# Substitutions in a minibinder against a response regulator

The target is a two-component system response regulator of unclassified family.

Target sequence: MPEAKKILMVDDDAEDRMLMQDMFTEIGVPDVACYADSGETALHYLEDLPDDKLPSVILLDLNMPRLNGTQVLKILKQNEKLKDITVIIYSTSVNNIEKEQSLKLGAHSYVIKPSSYNGCIEKAKYFNSLCREGEEKN

Starting binder sequence: SERRSLAAFLFLRYLAKGLSPGEALERLARYVRKHPRLRSQYEIIREAVRRGEMSPEELYAAV

In silico complex, binder last:
Amino acid sequence: MPEAKKILMVDDDAEDRMLMQDMFTEIGVPDVACYADSGETALHYLEDLPDDKLPSVILLDLNMPRLNGTQVLKILKQNEKLKDITVIIYSTSVNNIEKEQSLKLGAHSYVIKPSSYNGCIEKAKYFNSLCREGEEKN
Amino acid sequence: SERRSLAAFLFLRYLAKGLSPGEALERLARYVRKHPRLRSQYEIIREAVRRGEMSPEELYAAV
Repeated sequence: MPEAKKILMVDDDAEDRMLMQDMFTEIGVPDVACYADSGETALHYLEDLPDDKLPSVILLDLNMPRLNGTQVLKILKQNEKLKDITVIIYSTSVNNIEKEQSLKLGAHSYVIKPSSYNGCIEKAKYFNSLCREGEEKN
Repeated sequence: SERRSLAAFLFLRYLAKGLSPGEALERLARYVRKHPRLRSQYEIIREAVRRGEMSPEELYAAV
């Protein structure tokens, strides 16, 4: 039986999902994440999970059709089961208004999708470190 | 650490998946439209491919 995935990436762009998986593989954690291609799919997946199998980190794209990332973030933070999951916005947008709105809605941080290979590696390491910190006994 | 072009990485991955160079460039172009900060890298890769320069060494050196 596979272990619960620590990271859920929600992004409608298959290339972004595949790139993130490539980066997790490159840094030695090929099994750390699972992927949803829409807000609706992500929410159904999370609602079906037992509480002890929930991811510790959600990477959430803003620009998605139907349920955009801001709407998904709102739903996550209003859900008693899901509101304590760390949500990181992972977006191409440098828009400060979107950043401020996301943080006010309860996002942990706002991360701009890198434009370099090394930047992608660094972000994968960062995301992996966050899901490990969430698992540590304090 | 090594500075590798993201556009070159993606193009080479598309080739490794069995896409033709033209298909790989088209797929890369679609990605770049959503990621405009990659446009200069894409243009460099497209020109290198036009010249027949498609090895990892050639593509990473071009950027």

Every structure, and every gain, loss or neutral effect described here, is a computational estimate rather than a measurement.

## Aspartate in place of Arg3, phenylalanine in place of Tyr14

Predicted affinity for this variant goes up from the starting design, making it the running best. The binder's Arg3 only grazes target Asn118, whereas Asp3 rests against it and hydrogen-bonds to its backbone and to target Ser116. In the binder's first helix, Phe14 still touches target Glu15 but loses tyrosine's hydrogen bond. The new loop bonds plausibly outweigh that loss.

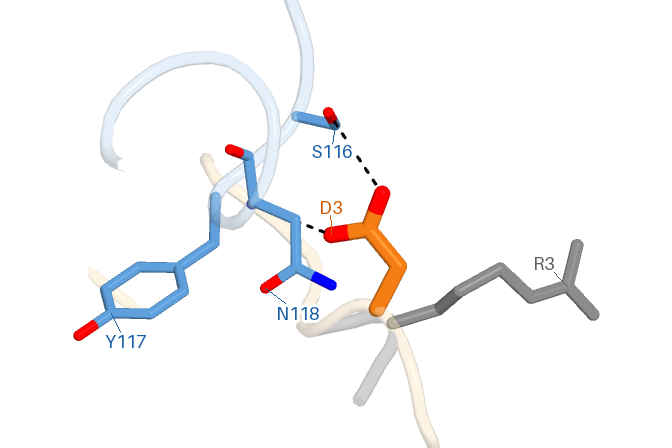
Aspartate (orange) in place of Arg3 (gray), with target Ser116, Tyr117 and Asn118 in blue. Only one of the repeated predictions is pictured each time, with dashes for its possible hydrogen bonds; the discussion ignores those that don't recur across predictions.

## Methionine in place of Arg4, lysine in place of Arg13

What this pair does, basically, is boost predicted binding, so both substitutions carry forward. Met4 keeps only the backbone-to-backbone hydrogen bond with target Tyr117. Lys13 keeps the salt bridge to target Asp22 but gives up arginine's packing there and on Met18. Binder Leu6 gains a backbone hydrogen bond to target Ser115, which may reflect a better-seated neighboring loop.

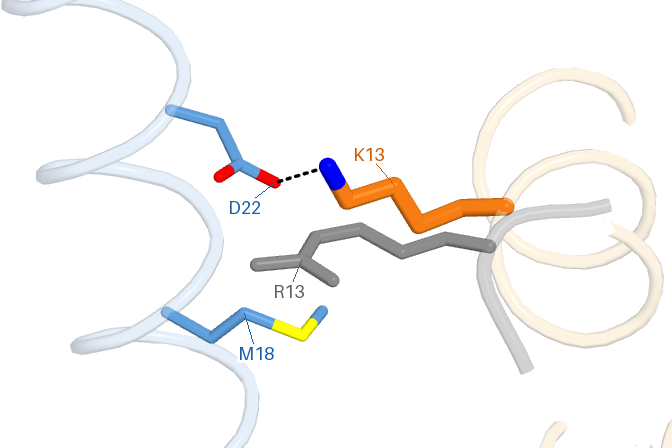
Lysine in place of Arg13, beside target Met18 and Asp22.

## Arginine in place of Lys34, tyrosine in place of Arg37

Against the target, this variant is predicted to perform on par with the running best, which stays. Arg34 keeps the salt bridge to target Asp13 and also reaches Asp12 and the Asn63 backbone. Tyr37 shifts a hydrogen bond from the backbone of target Lys113 to that of Pro114, and lies against Thr92, Lys113 and Ser115. The added contacts bring no clear benefit.

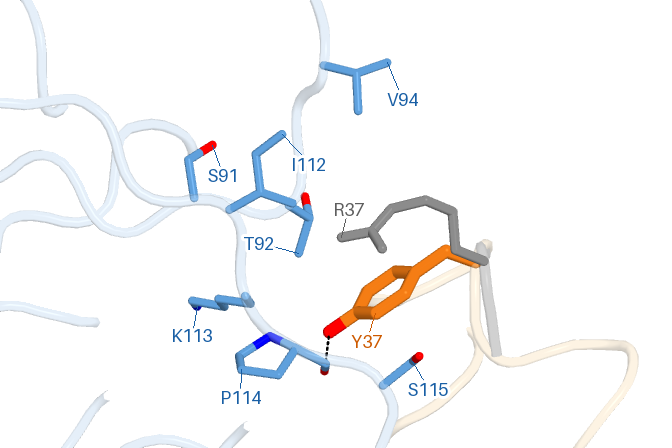
Tyrosine in place of Arg37, near target Thr92, Lys113, Pro114 and Ser115.

## Tyrosine in place of Leu6, phenylalanine in place of Tyr31

Predicted affinity falls sharply, and the variant is discarded. In the running best, Leu6 nestles among target Leu19, Ser115, Ser116 and Cys120, while Tyr31 hydrogen-bonds to target Asp16. The variant cannot be placed reliably on the target, so crowding by Tyr6 and the missing Tyr31 hydroxyl are only possible explanations.

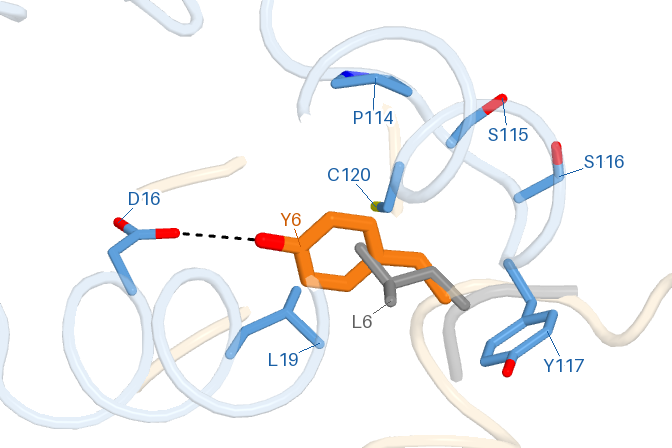
Tyrosine in place of Leu6, among target Leu19, Ser115, Ser116 and Cys120.

## Alanine in place of Ser5, tyrosine in place of Phe9 and Arg37, arginine in place of Tyr60

These four substitutions boost predicted binding and give a new running best. Tyr9 preserves the ring's packing against target Leu19, Met23 and Tyr117 and adds a hydrogen bond to Asp22. Tyr37 again meets target Thr92, Ser115 and the Pro114 backbone. Ala5 hardly reaches the target, and Arg60 has no lasting contact. Tyr9 is an appealing explanation, but its effect is not isolated.

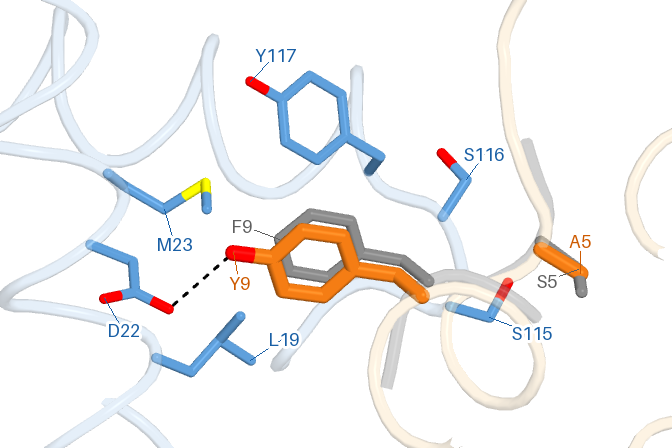
Tyrosine in place of Phe9 and alanine in place of Ser5, near target Leu19, Asp22, Met23 and Tyr117.

## Asparagine in place of Asp3, phenylalanine in place of Leu6

This variant is predicted to perform far worse than the running best and is dropped. Asn3 loses the hydrogen bonds to target Ser116 and the Tyr117 backbone. Phe6 keeps all of leucine's partners, so any cost of its larger ring is not evident from the contacts.

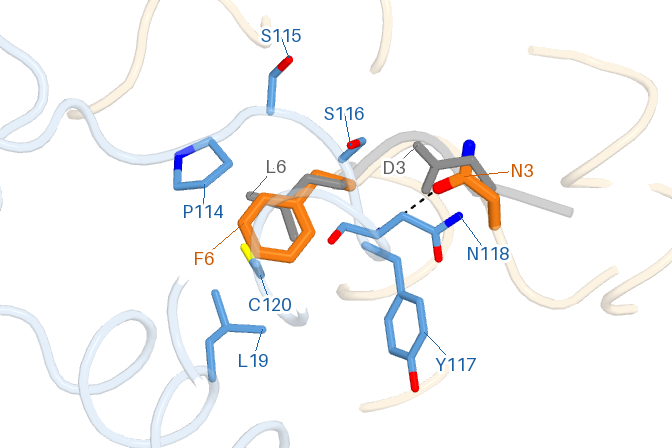
Phenylalanine in place of Leu6 and asparagine in place of Asp3, near target Leu19, Ser116 and Asn118.

## Glycine in place of Ala5, lysine in place of Tyr9

Predicted affinity goes down steeply, and neither substitution is kept. Lys9 still touches target Tyr117 but loses Leu19, Met23 and the hydrogen bond to Asp22. A flexible, charged chain probably covers this hydrophobic patch poorly. Gly5 remains peripheral, though it may loosen the binder's loop.

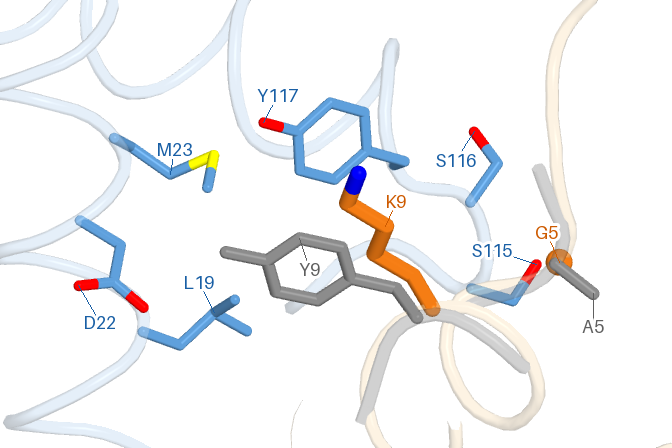
Lysine in place of Tyr9 and glycine in place of Ala5, near target Leu19, Asp22, Met23 and Tyr117.

## Valine in place of Leu6, arginine in place of Tyr31

What this pair does is greatly reduce predicted binding, so the running best stands. The shorter Val6 no longer reaches target Leu19 or Cys120, and binder Leu38 loses target Ser115. Arg31 forms salt bridges with target Asp13 and Asp16, but these apparently cannot make up for the lost packing.

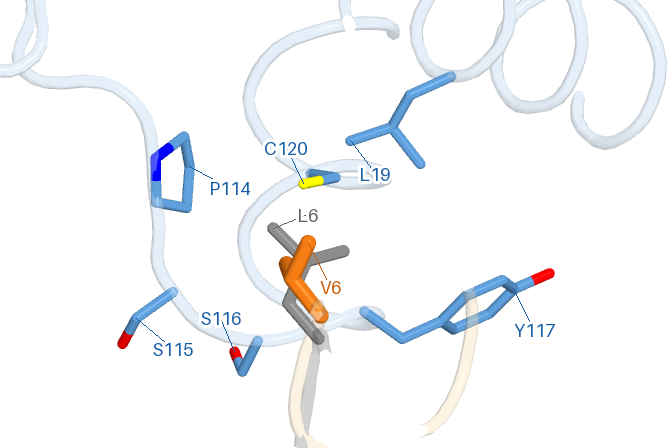
Valine in place of Leu6, with target Leu19, Ser115, Ser116 and Cys120.

## Serine in place of Tyr9, arginine in place of Lys13

Against the target, this variant is computed to perform worse than the running best and is set aside. Arg13 adds a salt bridge to target Glu26, but the small Ser9 retains only target Tyr117. As with lysine at position 9, leaving the hydrophobic patch uncovered is the likely cost.

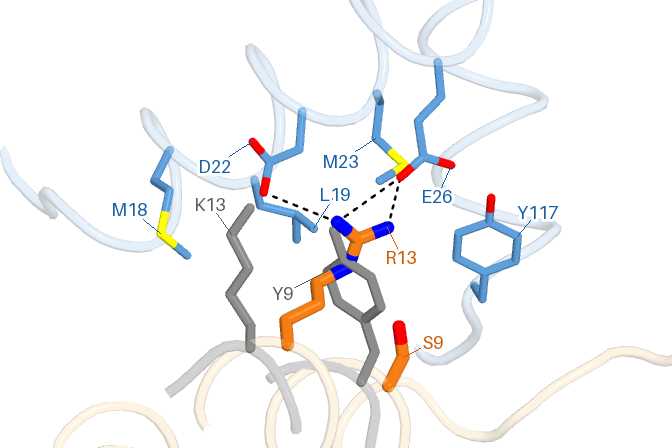
Arginine in place of Lys13 and serine in place of Tyr9, near target Leu19, Asp22, Met23 and Glu26.

## Phenylalanine in place of Tyr31, alanine in place of Leu38

Predicted affinity for this variant goes down, and it is not kept. Phe31 lies against target Glu15 and Leu19, losing Asp13 and the hydrogen bond to Asp16. Ala38 falls short of target Ser115, which leucine touches. Either loss could contribute.

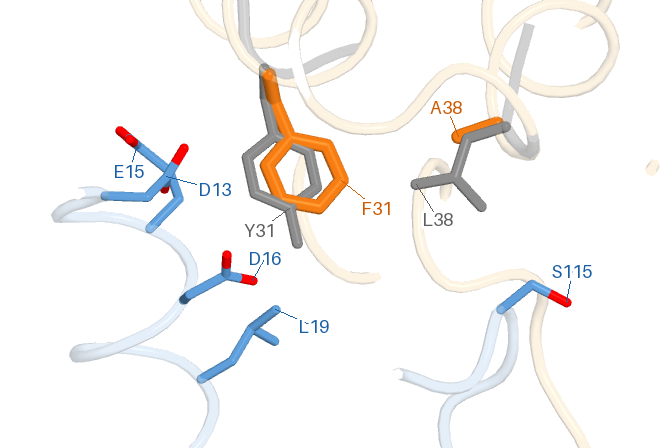
Phenylalanine in place of Tyr31 and alanine in place of Leu38, near target Glu15, Asp16, Leu19 and Ser115.

## Proline in place of Asp3, glutamine in place of Leu6

Together these substitutions severely reduce predicted binding and are discarded. Pro3 loses all of aspartate's hydrogen bonds and merely brushes target Asn118. Gln6 keeps the backbone bond to target Ser115 but loses Cys120, and its polar amide probably suits this partly hydrophobic pocket poorly.

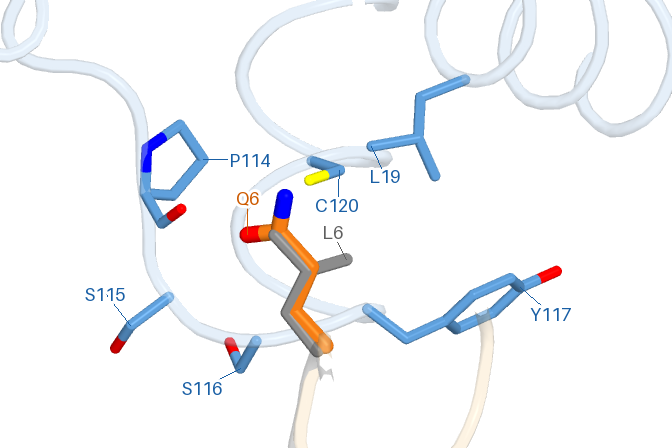
Glutamine in place of Leu6, among target Leu19, Ser115, Ser116 and Cys120.

## Threonine in place of Asp3, lysine in place of Tyr31

This variant is modelled as binding far worse than the running best, which stays. Thr3 retains only a hydrogen bond to target Asn118. Lys31 pairs with target Asp13 and Asp16, but binder Lys34 loses its bridge to the former, and binder His35 switches its hydrogen bond from the latter to the former. The new charge may compete with its neighbors.

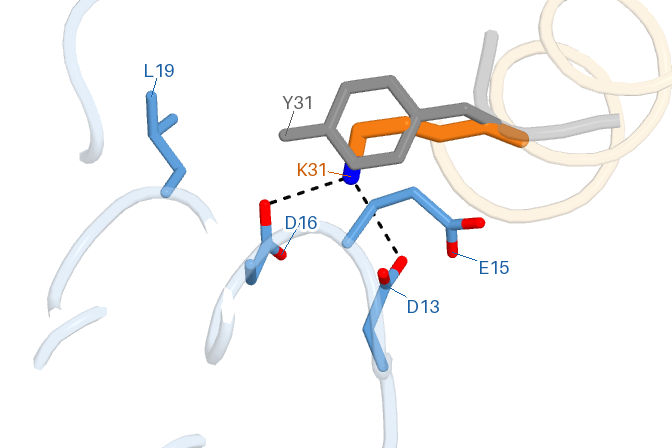
Lysine in place of Tyr31, facing target Asp13, Glu15 and Asp16.

## Aspartate in place of binder Leu19, arginine in place of Lys34

Predicted affinity stays about the same, and the running best is unchanged. Binder position 19 lies in a loop with no persistent target contact. Arg34 bridges target Asp12 and Asp13, as Lys34 does in the running best, suggesting that either positive side chain serves.

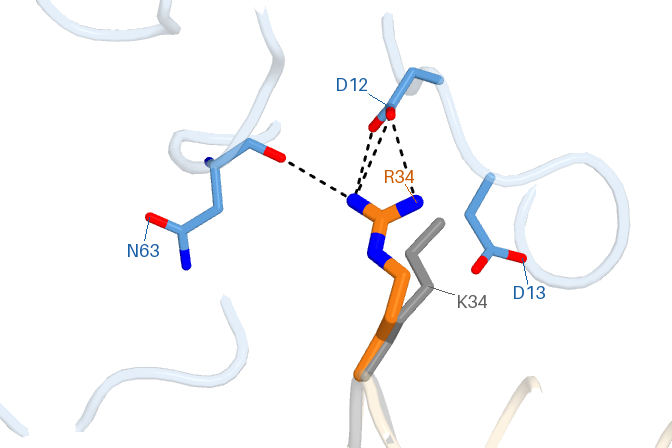
Arginine in place of Lys34, near target Asp12, Asp13 and Asn63.

## Methionine in place of Phe14, arginine in place of Lys17

What this pair does, basically, is leave predicted binding as it was, so it is not adopted. Met14 touches target Glu15 just as phenylalanine does. Arg17 stays against target Met18 and adds a salt bridge to Glu15, while binder Lys13 loses target Met18. These shifts may cancel or simply matter little.

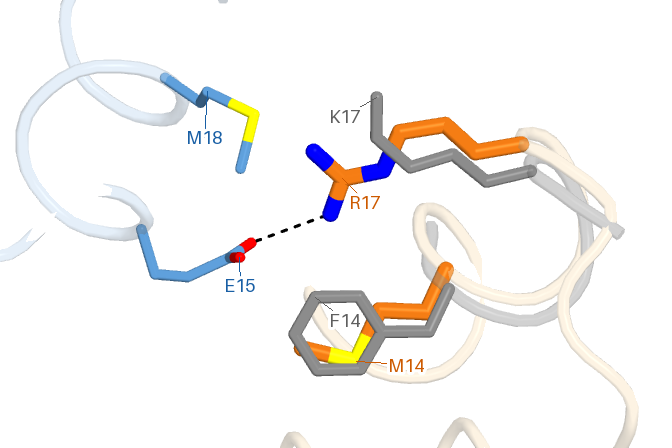
Arginine in place of Lys17 and methionine in place of Phe14, beside target Glu15 and Met18.

## Aspartate in place of Tyr31, phenylalanine in place of Tyr37

Against the target, this variant is predicted to do far worse than the running best and is dropped. Asp31 loses the hydrogen bond to target Asp16 and puts negative charge beside Asp13 and Glu15, where repulsion is likely. Phe37 keeps its packing but lacks the hydroxyl that bonds to the backbone of target Pro114. Binder Leu6 and Leu38 also lose some contact.

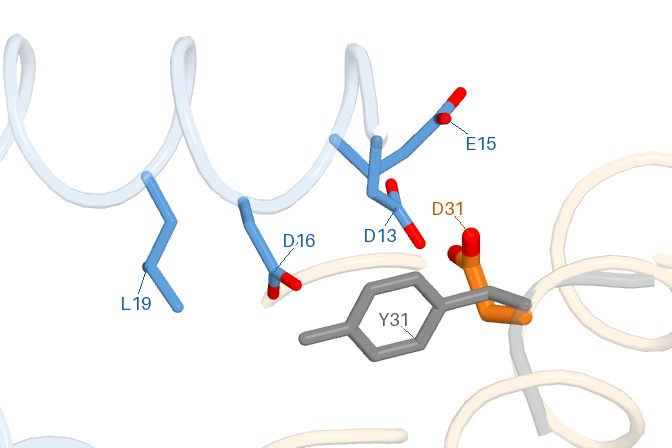
Aspartate in place of Tyr31, facing target Asp13, Glu15 and Asp16.

## Valine in place of Ser1, tyrosine in place of Asp3, arginine in place of Tyr31, phenylalanine in place of Tyr37

Predicted affinity drops sharply, and nothing carries forward. Val1 makes no stable contact. Tyr3 leans on target Ser116 without aspartate's hydrogen bonds, and Phe37 loses its bond to target Pro114. Arg31 again bridges target Asp13 and Asp16, and binder Glu2 and Met4 gain backbone bonds to target Asn118, apparently without offsetting the losses.

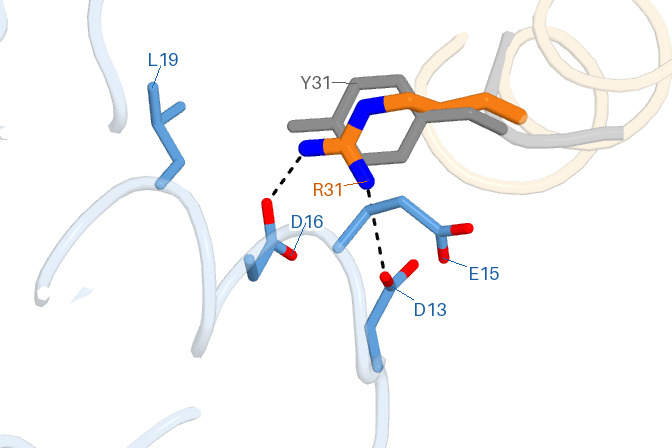
Arginine in place of Tyr31, near target Asp13, Glu15, Asp16 and Leu19.

## Phenylalanine in place of Leu6, arginine in place of Lys13

These substitutions greatly reduce predicted binding and are not kept. The contacts do not explain why: Phe6 retains leucine's partners, and Arg13 still bridges target Asp22. Both variants containing Phe6 fare very poorly, which hints that the ring fits badly, although it is never tested alone.

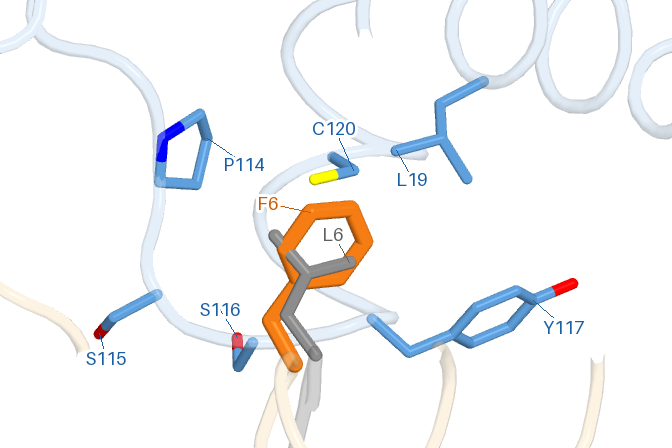
Phenylalanine in place of Leu6, among target Leu19, Ser115, Ser116 and Cys120.

## The overall best design

The best design carries Asp3, Met4, Ala5, Tyr9, Lys13, Phe14, Tyr37 and Arg60. It is predicted to bind far better than the starting design, with a confidently modelled interface.

Final binder sequence: SEDMALAAYLFLKFLAKGLSPGEALERLARYVRKHPYLRSQYEIIREAVRRGEMSPEELRAAV

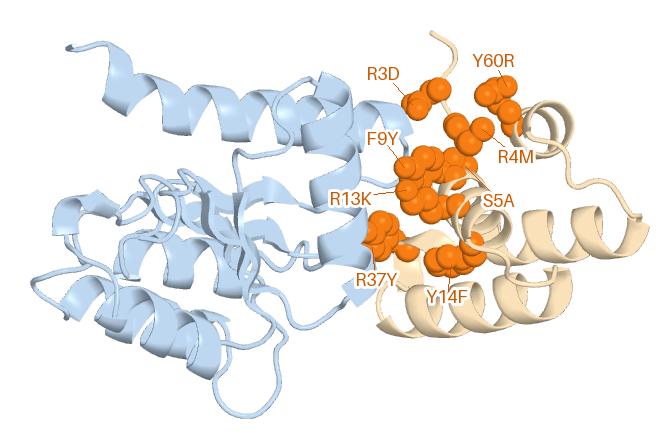
The final complex, with the target pale blue, the binder pale orange and the substituted side chains as orange spheres.

## What this target wants from a binder

Because the substitutions come in groups, preferences at single positions are inferences. Along the target's Ser115 to Cys120 stretch, the predictions favor aspartate at binder position 3 to accept hydrogen bonds, backbone pairing at position 4, and leucine at position 6. At position 9 they favor an aromatic ring over target Leu19, Met23 and Tyr117, with tyrosine also reaching Asp22.

Facing the target's acidic residues, they favor tyrosine at binder position 31, supported by positive side chains at 13, 27 and 34. Binder Tyr37 and Leu38 add packing around target Ser115, while positions 14, 17 and 34 appear to tolerate similar side chains.

The predictions argue against replacing Asp3, making position 6 smaller, aromatic or polar, removing the ring at 9, or putting either charge at 31. They also caution against trading close packing and established hydrogen bonds for extra salt bridges.